# Swapping side chains on a nanobody against a Clostridium XRE family regulator

The target is an XRE family transcriptional regulator from Clostridium.

Target sequence: MNNKIREFIKDKGLKASDVIKETGLSKSYFYDVMNCNSIPSLTNARKISSTIGVTLDELFPNKKKGE

Starting nanobody, numbered sequentially along the chain: QVQLQESGGGLVQAGGSLRLSCAASERTDSIKAMGWFRQGPGKEREFAAAIWLSDGSTYYADSVKGRFTISRDNDKNTVYLQMNSLKPDDTAVYYCAATEIAIRSLYNRAKYYAYWGQGTQVTVSS

Predicted structure:
Amino acid sequence: MNNKIREFIKDKGLKASDVIKETGLSKSYFYDVMNCNSIPSLTNARKISSTIGVTLDELFPNKKKGE
Amino acid sequence: QVQLQESGGGLVQAGGSLRLSCAASERTDSIKAMGWFRQGPGKEREFAAAIWLSDGSTYYADSVKGRFTISRDNDKNTVYLQMNSLKPDDTAVYYCAATEIAIRSLYNRAKYYAYWGQGTQVTVSS
Repeated sequence: MNNKIREFIKDKGLKASDVIKETGLSKSYFYDVMNCNSIPSLTNARKISSTIGVTLDELFPNKKKGE
Repeated sequence: QVQLQESGGGLVQAGGSLRLSCAASERTDSIKAMGWFRQGPGKEREFAAAIWLSDGSTYYADSVKGRFTISRDNDKNTVYLQMNSLKPDDTAVYYCAATEIAIRSLYNRAKYYAYWGQGTQVTVSS
């Protein structure tokens, strides 16, 4: 499952450590999600999107360019 | 896009009071915090006050604590800055700002606020 977590963190000038701390997720789980090694629950996906200040659809886009 | 409009600035004598208002257009559901920054003549922009919209928590710069009170209208997309015991050093353009980022430790960092008003001048004469 693709996501834009890394891109949004970079584009907004955030630190992953601050995002992790605010979400309350473990560091290893957060990186697994960001690196597409884990699919987050809806609850955890919402924590990440809310913290970064983007919609869930922006963070986990459904349809993609080029399919 | 959120649009912010400040009002309530003006000229006041030292020791006086002013109340600033900041109205947000629509989309306040995505806004996590609103605040006020100010820029005095020849100075860098500095944080004054912020309010977290989820729980109403407030934060203040040391230079304004006890004199300024930030508040919000629960029924409207509006925040207020009540400024009491004003000093000539409070002379500045006051900017309303808003952020969609929910990282509380960044409340005083201007670069994490994505939306800004045009500013309102507050002048405190001696």

Every structure here is computed, and every effect reflects how a prediction model rates the interface rather than a measurement.

## Step 1: isoleucine 103 to alanine

Swapping the binder's isoleucine 103 to alanine is predicted to diminish binding sharply. In the starting design, our template, this CDR3 residue nestles against the target's Leu14, Asp18, Val19, Glu22 and Thr51. With alanine, the model cannot place the nanobody reliably. A lone methyl group is probably too small to fill the space among these residues.

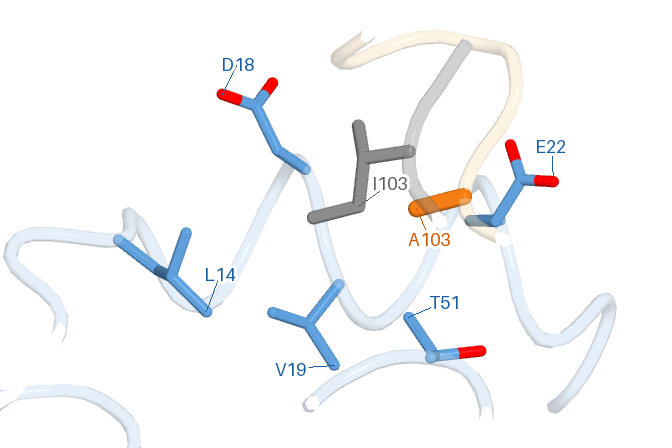
Isoleucine 103 to alanine beside the target's Leu14, Asp18, Val19, Glu22 and Thr51, with the old side chain gray, the new one orange and target residues blue. Throughout, dashed lines are the polar contacts of just the one model drawn; only those that persist from model to model count as bonds in the text.

## Step 2: glutamate 100 to aspartate

Predicted affinity decreases when the binder's glutamate 100 becomes aspartate. Glu100, in CDR3, rests against the target's Gly53, while the variant has no dependable pose. Aspartate keeps the negative charge but is one carbon shorter, so reach may matter here.

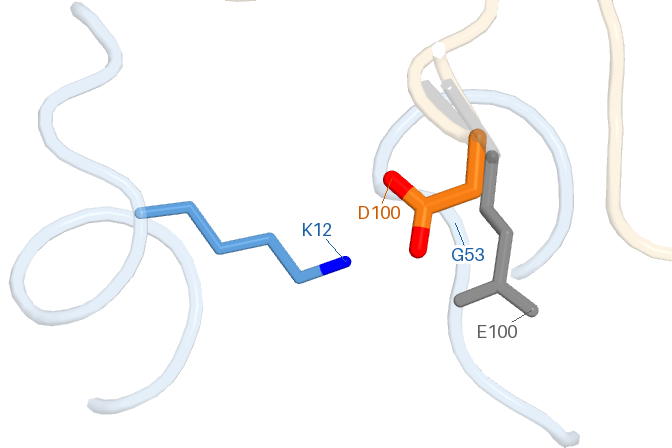
Glutamate 100 to aspartate, with the target's Lys12 and Gly53.

## Step 3: lysine 32 to glutamate

Changing lysine 32 to glutamate, in the binder's CDR1, scores far below the template. The lysine only grazes the target's Ser50, yet with glutamate the whole binding arrangement becomes uncertain. The charge reversal may be responsible, but such a light contact does not explain so large a drop.

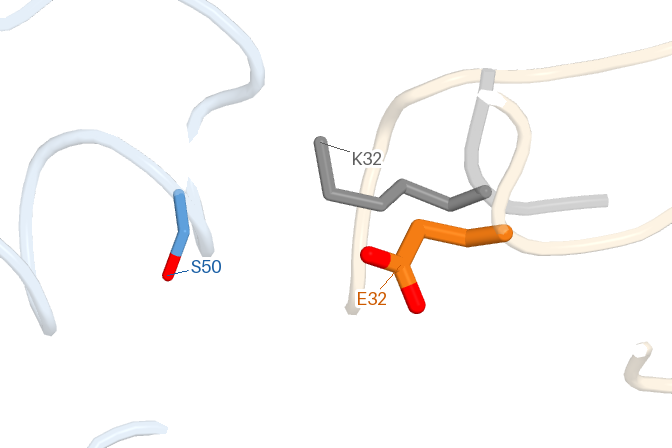
Lysine 32 to glutamate, next to the target's Ser50.

## Step 4: arginine 104 to asparagine

With the binder's arginine 104 changed to asparagine, predicted affinity goes down. Arg104, in CDR3, brushes the target's Glu22, and the variant does not settle into a clear pose. A long, positive side chain plausibly suits this acidic neighbor better than a short, neutral one.

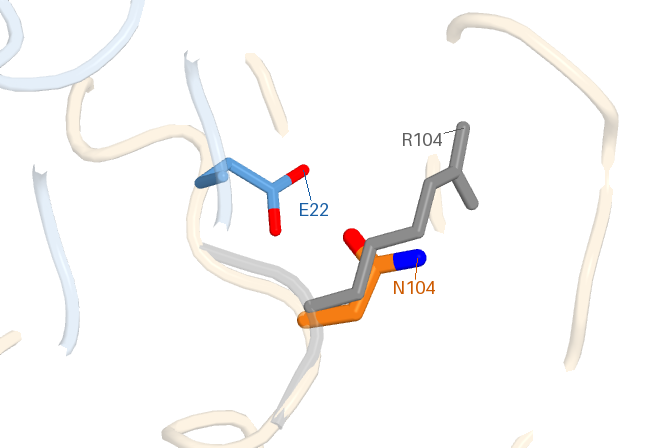
Arginine 104 to asparagine, next to the target's Glu22.

## Step 5: leucine 106 to phenylalanine

Taking the binder's leucine 106 to phenylalanine is predicted to diminish binding. This CDR3 leucine makes only glancing contact with the target's Leu14, and the phenylalanine version cannot be positioned with confidence. Extra hydrophobic bulk alone does not seem to help.

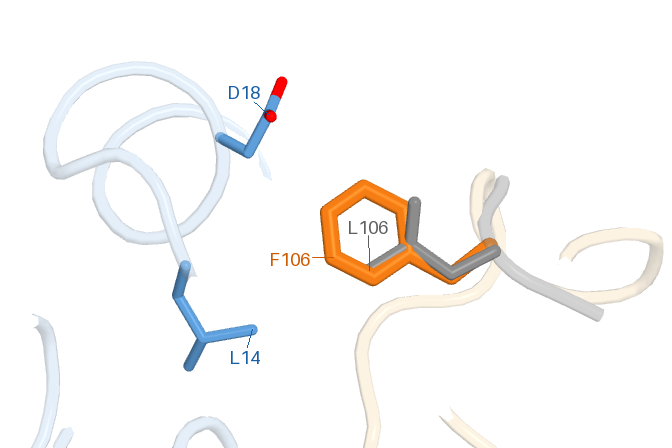
Leucine 106 to phenylalanine, with the target's Leu14 and Asp18.

## Step 6: isoleucine 101 to aspartate

The swap of the binder's isoleucine 101 to aspartate brings a steep decrease in predicted affinity. Ile101, in CDR3, lies against the target's Lys12 and Leu14, and with aspartate the model finds no convincing pose. A nearby lysine might seem to invite an acid, but much of a lysine is hydrocarbon. Together with Leu14, it probably offers a greasy surface where a charge is costly to bury.

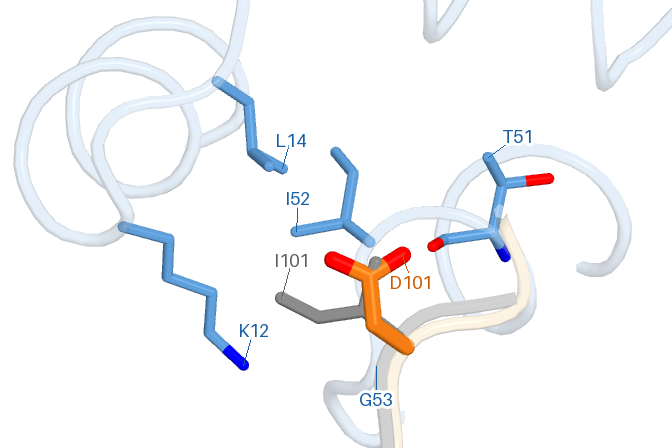
Isoleucine 101 to aspartate, laid onto the template's pose, with the target's Lys12, Leu14, Thr51, Ile52 and Gly53.

## Step 7: isoleucine 101 to threonine

Changing the binder's isoleucine 101 to threonine scores below the template. Threonine branches as isoleucine does, but it is smaller and carries a hydroxyl. The packing against the target's Lys12 and Leu14 gives way to an uncertain pose. The penalty is milder than with aspartate, consistent with a site that prefers nonpolar bulk and especially dislikes charge.

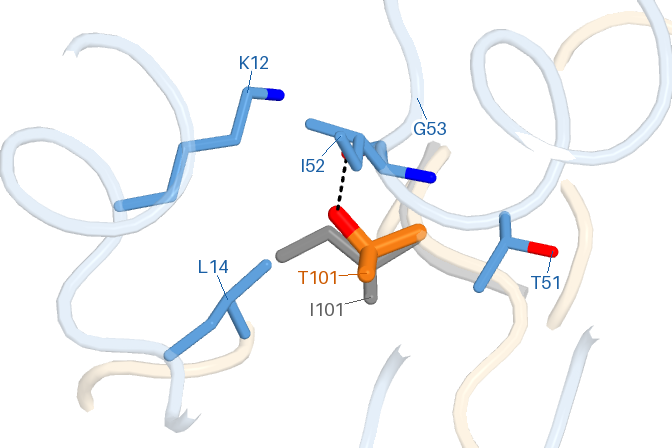
Isoleucine 101 to threonine, with the target's Lys12, Leu14, Thr51, Ile52 and Gly53.

## Step 8: isoleucine 103 to serine

Predicted affinity decreases greatly when the binder's isoleucine 103 becomes serine. As with alanine, no trustworthy pose remains. Both replacements are small, and serine's hydroxyl appears to be no substitute for the hydrocarbon that isoleucine presses against the target's Leu14, Val19 and their neighbors.

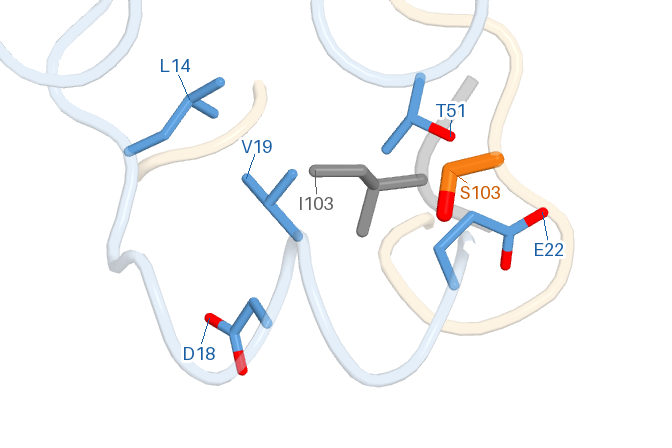
Isoleucine 103 to serine, among the target's Leu14, Asp18, Val19, Glu22 and Thr51.

## Step 9: tyrosine 112 to isoleucine

Swapping the binder's tyrosine 112 to isoleucine is predicted to boost binding substantially, and this design becomes the template. The CDR3 tyrosine hydrogen bonds to the backbone of the target's Gly13 and leans on Leu14, whereas isoleucine only skims Leu14. Elsewhere, the binder's Arg104 gains a hydrogen bond to the target's Glu22, made through backbone.

The local contacts shrink, so they cannot account for the gain. One possibility is that removing the ring lets CDR3 seat itself better as a whole.

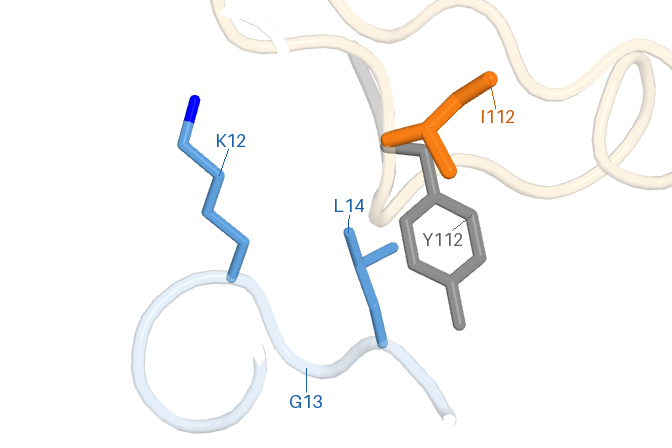
Tyrosine 112 to isoleucine, with the target's Lys12, Gly13 and Leu14.

## Step 10: isoleucine 101 to lysine

Changing the binder's isoleucine 101 to lysine scores far below the new template. The fit against the target's Lys12 and Leu14 is replaced by an unreliable pose. Repulsion from Lys12 could contribute, but aspartate also fares badly, so the simpler inference is that this spot wants a hydrophobic side chain.

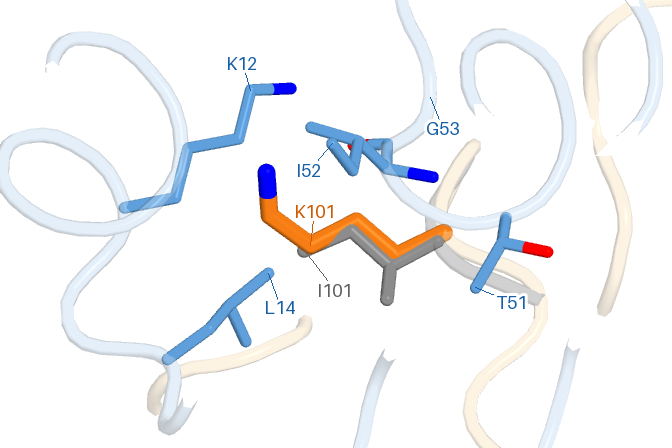
Isoleucine 101 to lysine, laid onto the template's pose, with the target's Lys12, Leu14, Thr51, Ile52 and Gly53.

## Step 11: leucine 106 to tyrosine

Predicted affinity increases when the binder's leucine 106 becomes tyrosine, and the swap joins Ile112 in the template. Leucine sits at the edge of contact with the target's Leu14 and Asp18. Tyrosine packs against both, and forms hydrogen bonds to Asp18 and to the backbone of the target's Lys15. Meanwhile the binder's Lys32 comes to rest on the target's Ser50, and its Ile103 stops packing against the target's Glu22.

Tyrosine seems to suit this mixed patch by offering a ring for the nonpolar surface and a hydroxyl for the polar groups. Phenylalanine, tried on the starting design, offers only the ring.

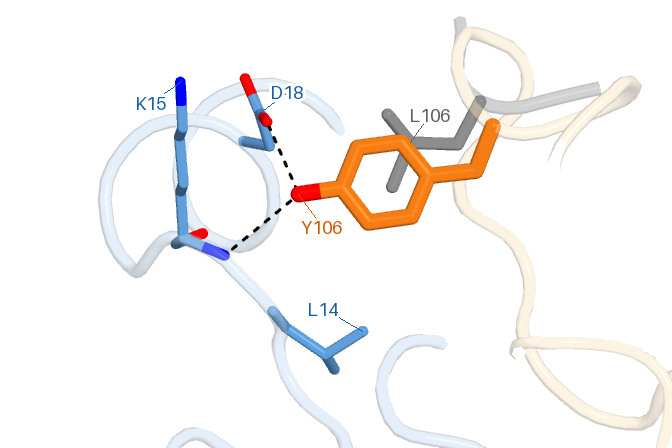
Leucine 106 to tyrosine, with the target's Leu14, Lys15 and Asp18.

## Step 12: tyrosine 106 to glutamate

The swap of the binder's tyrosine 106 to glutamate is predicted to diminish binding severely. The ring's packing and both hydrogen bonds disappear, and a negative charge now sits close to the target's Asp18, which likely repels it. The binder's Lys32 also loses its hold on the target's Ser50.

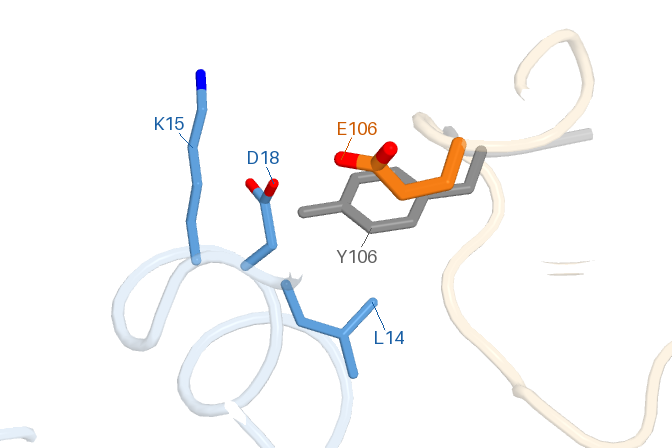
Tyrosine 106 to glutamate, with the target's Leu14, Lys15 and Asp18.

## Step 13: tyrosine 106 to isoleucine

With the binder's tyrosine 106 changed to isoleucine, the design scores below the template. Much like the original leucine, isoleucine only brushes the target's Leu14 and Asp18, and its side chain cannot hydrogen bond. The packing of the binder's Lys32 on the target's Ser50 goes too. A branched hydrocarbon appears to be tolerated here while contributing little.

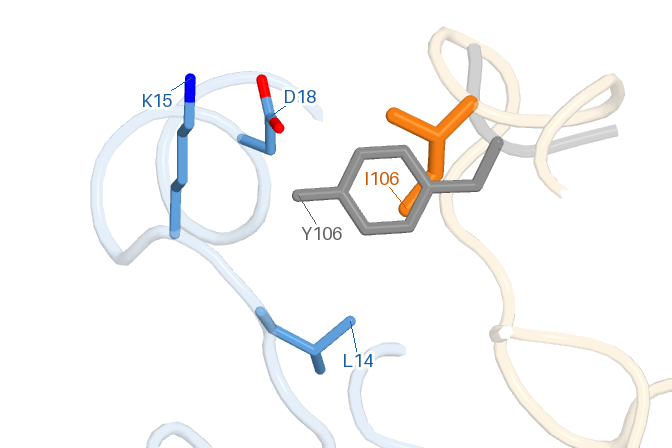
Tyrosine 106 to isoleucine, with the target's Leu14, Lys15 and Asp18.

## Step 14: alanine 33 to glycine

Changing alanine 33 to glycine, in the binder's CDR1, decreases predicted affinity. Neither residue makes lasting contact with the target, so the interface offers no explanation. The alanine may help support the nanobody's own loops.

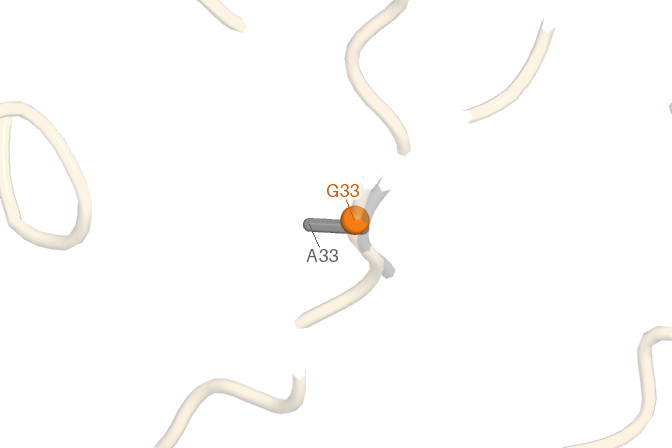
Alanine 33 to glycine, with no target residue close enough to be drawn.

## Step 15: isoleucine 101 to lysine

The binder's isoleucine 101 to lysine swap, now made with Tyr106 present, again brings a large decrease in predicted affinity. Isoleucine packs against the target's Lys12 and Leu14 as before, and lysine once more leaves the pose in doubt. The tyrosine's added contacts do not appear to compensate for a charge at this position.

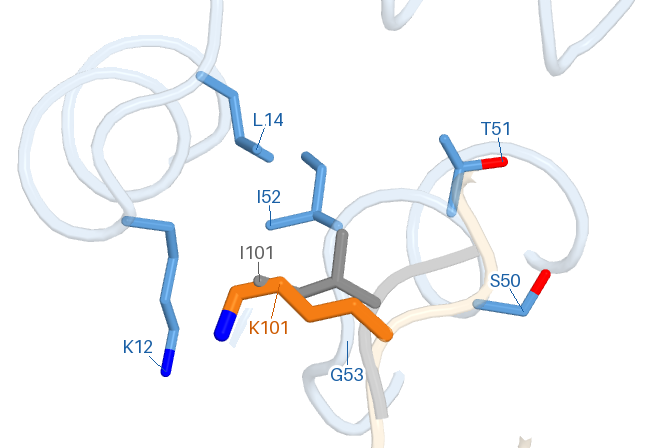
Isoleucine 101 to lysine, with the target's Lys12, Leu14, Ser50, Thr51, Ile52 and Gly53.

## Step 16: tyrosine 106 to phenylalanine

Taking the binder's tyrosine 106 to phenylalanine scores far below the template. Only the hydroxyl is removed, yet the model can no longer place the binder with any certainty. This points to the hydrogen bonds with the target's Asp18 and Lys15 backbone as central to tyrosine's value. Phenylalanine also trails leucine in step 5, which suggests that a ring here is a liability unless it can satisfy those polar groups.

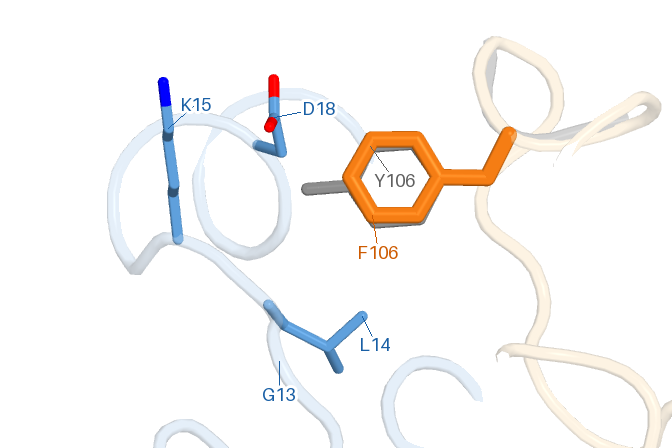
Tyrosine 106 to phenylalanine, with the target's Gly13, Leu14, Lys15 and Asp18.

## Step 17: tyrosine 106 to alanine

Predicted affinity decreases steeply when the binder's tyrosine 106 becomes alanine. Alanine keeps no consistent contact with the target, presumably because it is too short to reach Leu14, Lys15 or Asp18. The binder's Lys32 comes off the target's Ser50, and new packing between the binder's Lys111 and the target's Gly13 does not make up the difference.

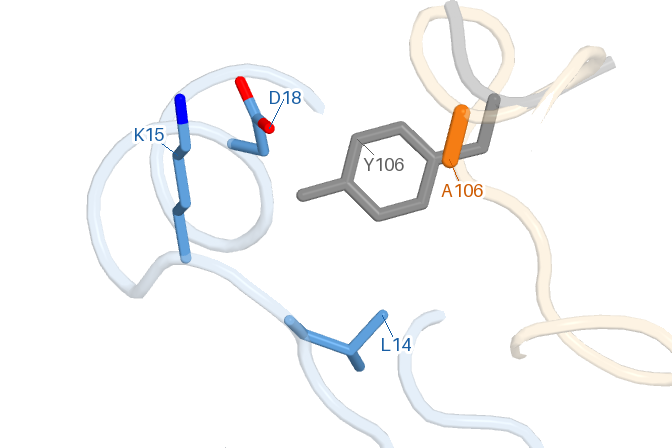
Tyrosine 106 to alanine, with the target's Leu14, Lys15 and Asp18.

## Step 18: alanine 102 to glycine

Swapping the binder's alanine 102 to glycine is predicted to boost binding, and the change is carried into the template. This CDR3 alanine packs against the target's Thr51 and shares a backbone-to-backbone hydrogen bond with it. Glycine gives up the packing but keeps the bond. The contacts show no gain, though losing the methyl may ease crowding or let the loop adopt a more comfortable backbone shape.

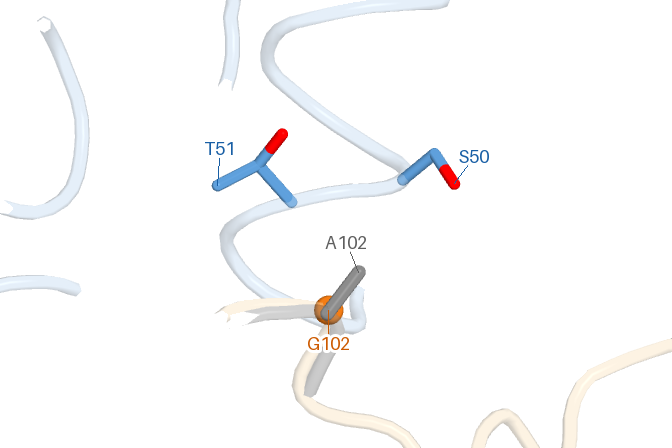
Alanine 102 to glycine, with the target's Ser50 and Thr51.

## Step 19: alanine 110 to glycine

Changing the binder's alanine 110 to glycine leaves predicted affinity essentially unchanged, so the template keeps its alanine. This CDR3 position has no persistent contact with the target before or after the swap, and its methyl group seems to matter little.

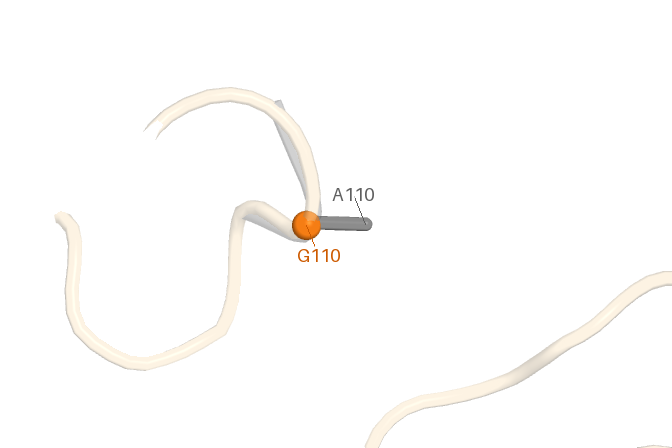
Alanine 110 to glycine, with no target residue near enough to be shown.

## The resulting design

The best design is the template from step 18, which carries tyrosine 112 to isoleucine, leucine 106 to tyrosine and alanine 102 to glycine. It scores far above the starting nanobody, and its interface is predicted with confidence.

Final sequence: QVQLQESGGGLVQAGGSLRLSCAASERTDSIKAMGWFRQGPGKEREFAAAIWLSDGSTYYADSVKGRFTISRDNDKNTVYLQMNSLKPDDTAVYYCAATEIGIRSYYNRAKIYAYWGQGTQVTVSS

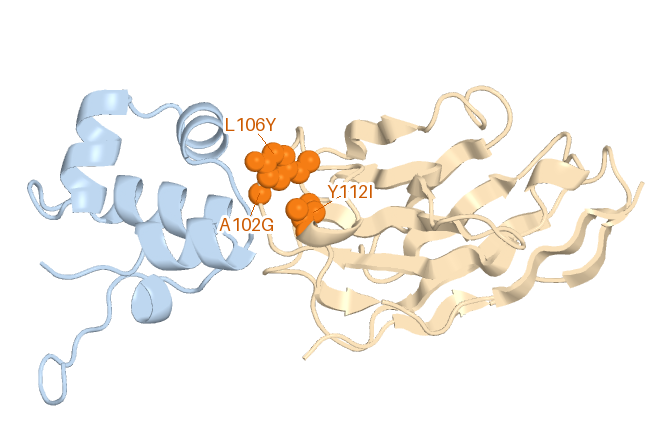
The whole final complex, with the target pale blue, the binder pale orange and the side chains that differ from the start as orange spheres.

## What this target wants from a binder

The predictions favor an interface carried by CDR3, with a hydrophobic center gathered around the target's Leu14. The binder's Ile101 covers the target's Lys12 and Leu14, while its Ile103 fits against the target's Leu14, Asp18, Val19 and Thr51. Both positions appear to need nonpolar bulk: threonine or either charge at 101, and alanine or serine at 103, all decrease predicted affinity. Between them, glycine is preferred to alanine and keeps the backbone hydrogen bond to the target's Thr51.

At binder position 106, the predictions favor a ring with a hydroxyl. Tyrosine packs on the target's Leu14 and Asp18 while hydrogen bonding to Asp18 and the Lys15 backbone. A bare ring, a tiny side chain or an acid is heavily penalized, and leucine and isoleucine also fall short.

Around this center, the predictions favor keeping the binder's Arg104, which ends up with a salt bridge and a backbone hydrogen bond to the target's Glu22, along with its Glu100 against the target's Gly53 and its Lys32 against the target's Ser50. Each is compared with just one alternative, and the changes to avoid are asparagine at 104, aspartate at 100 and glutamate at 32.

More contact is not always preferred, since isoleucine at binder position 112 scores far above a tyrosine that touches more of the target. Positions away from the target can count too: the predictions are indifferent to glycine at 110, but favor keeping alanine at 33.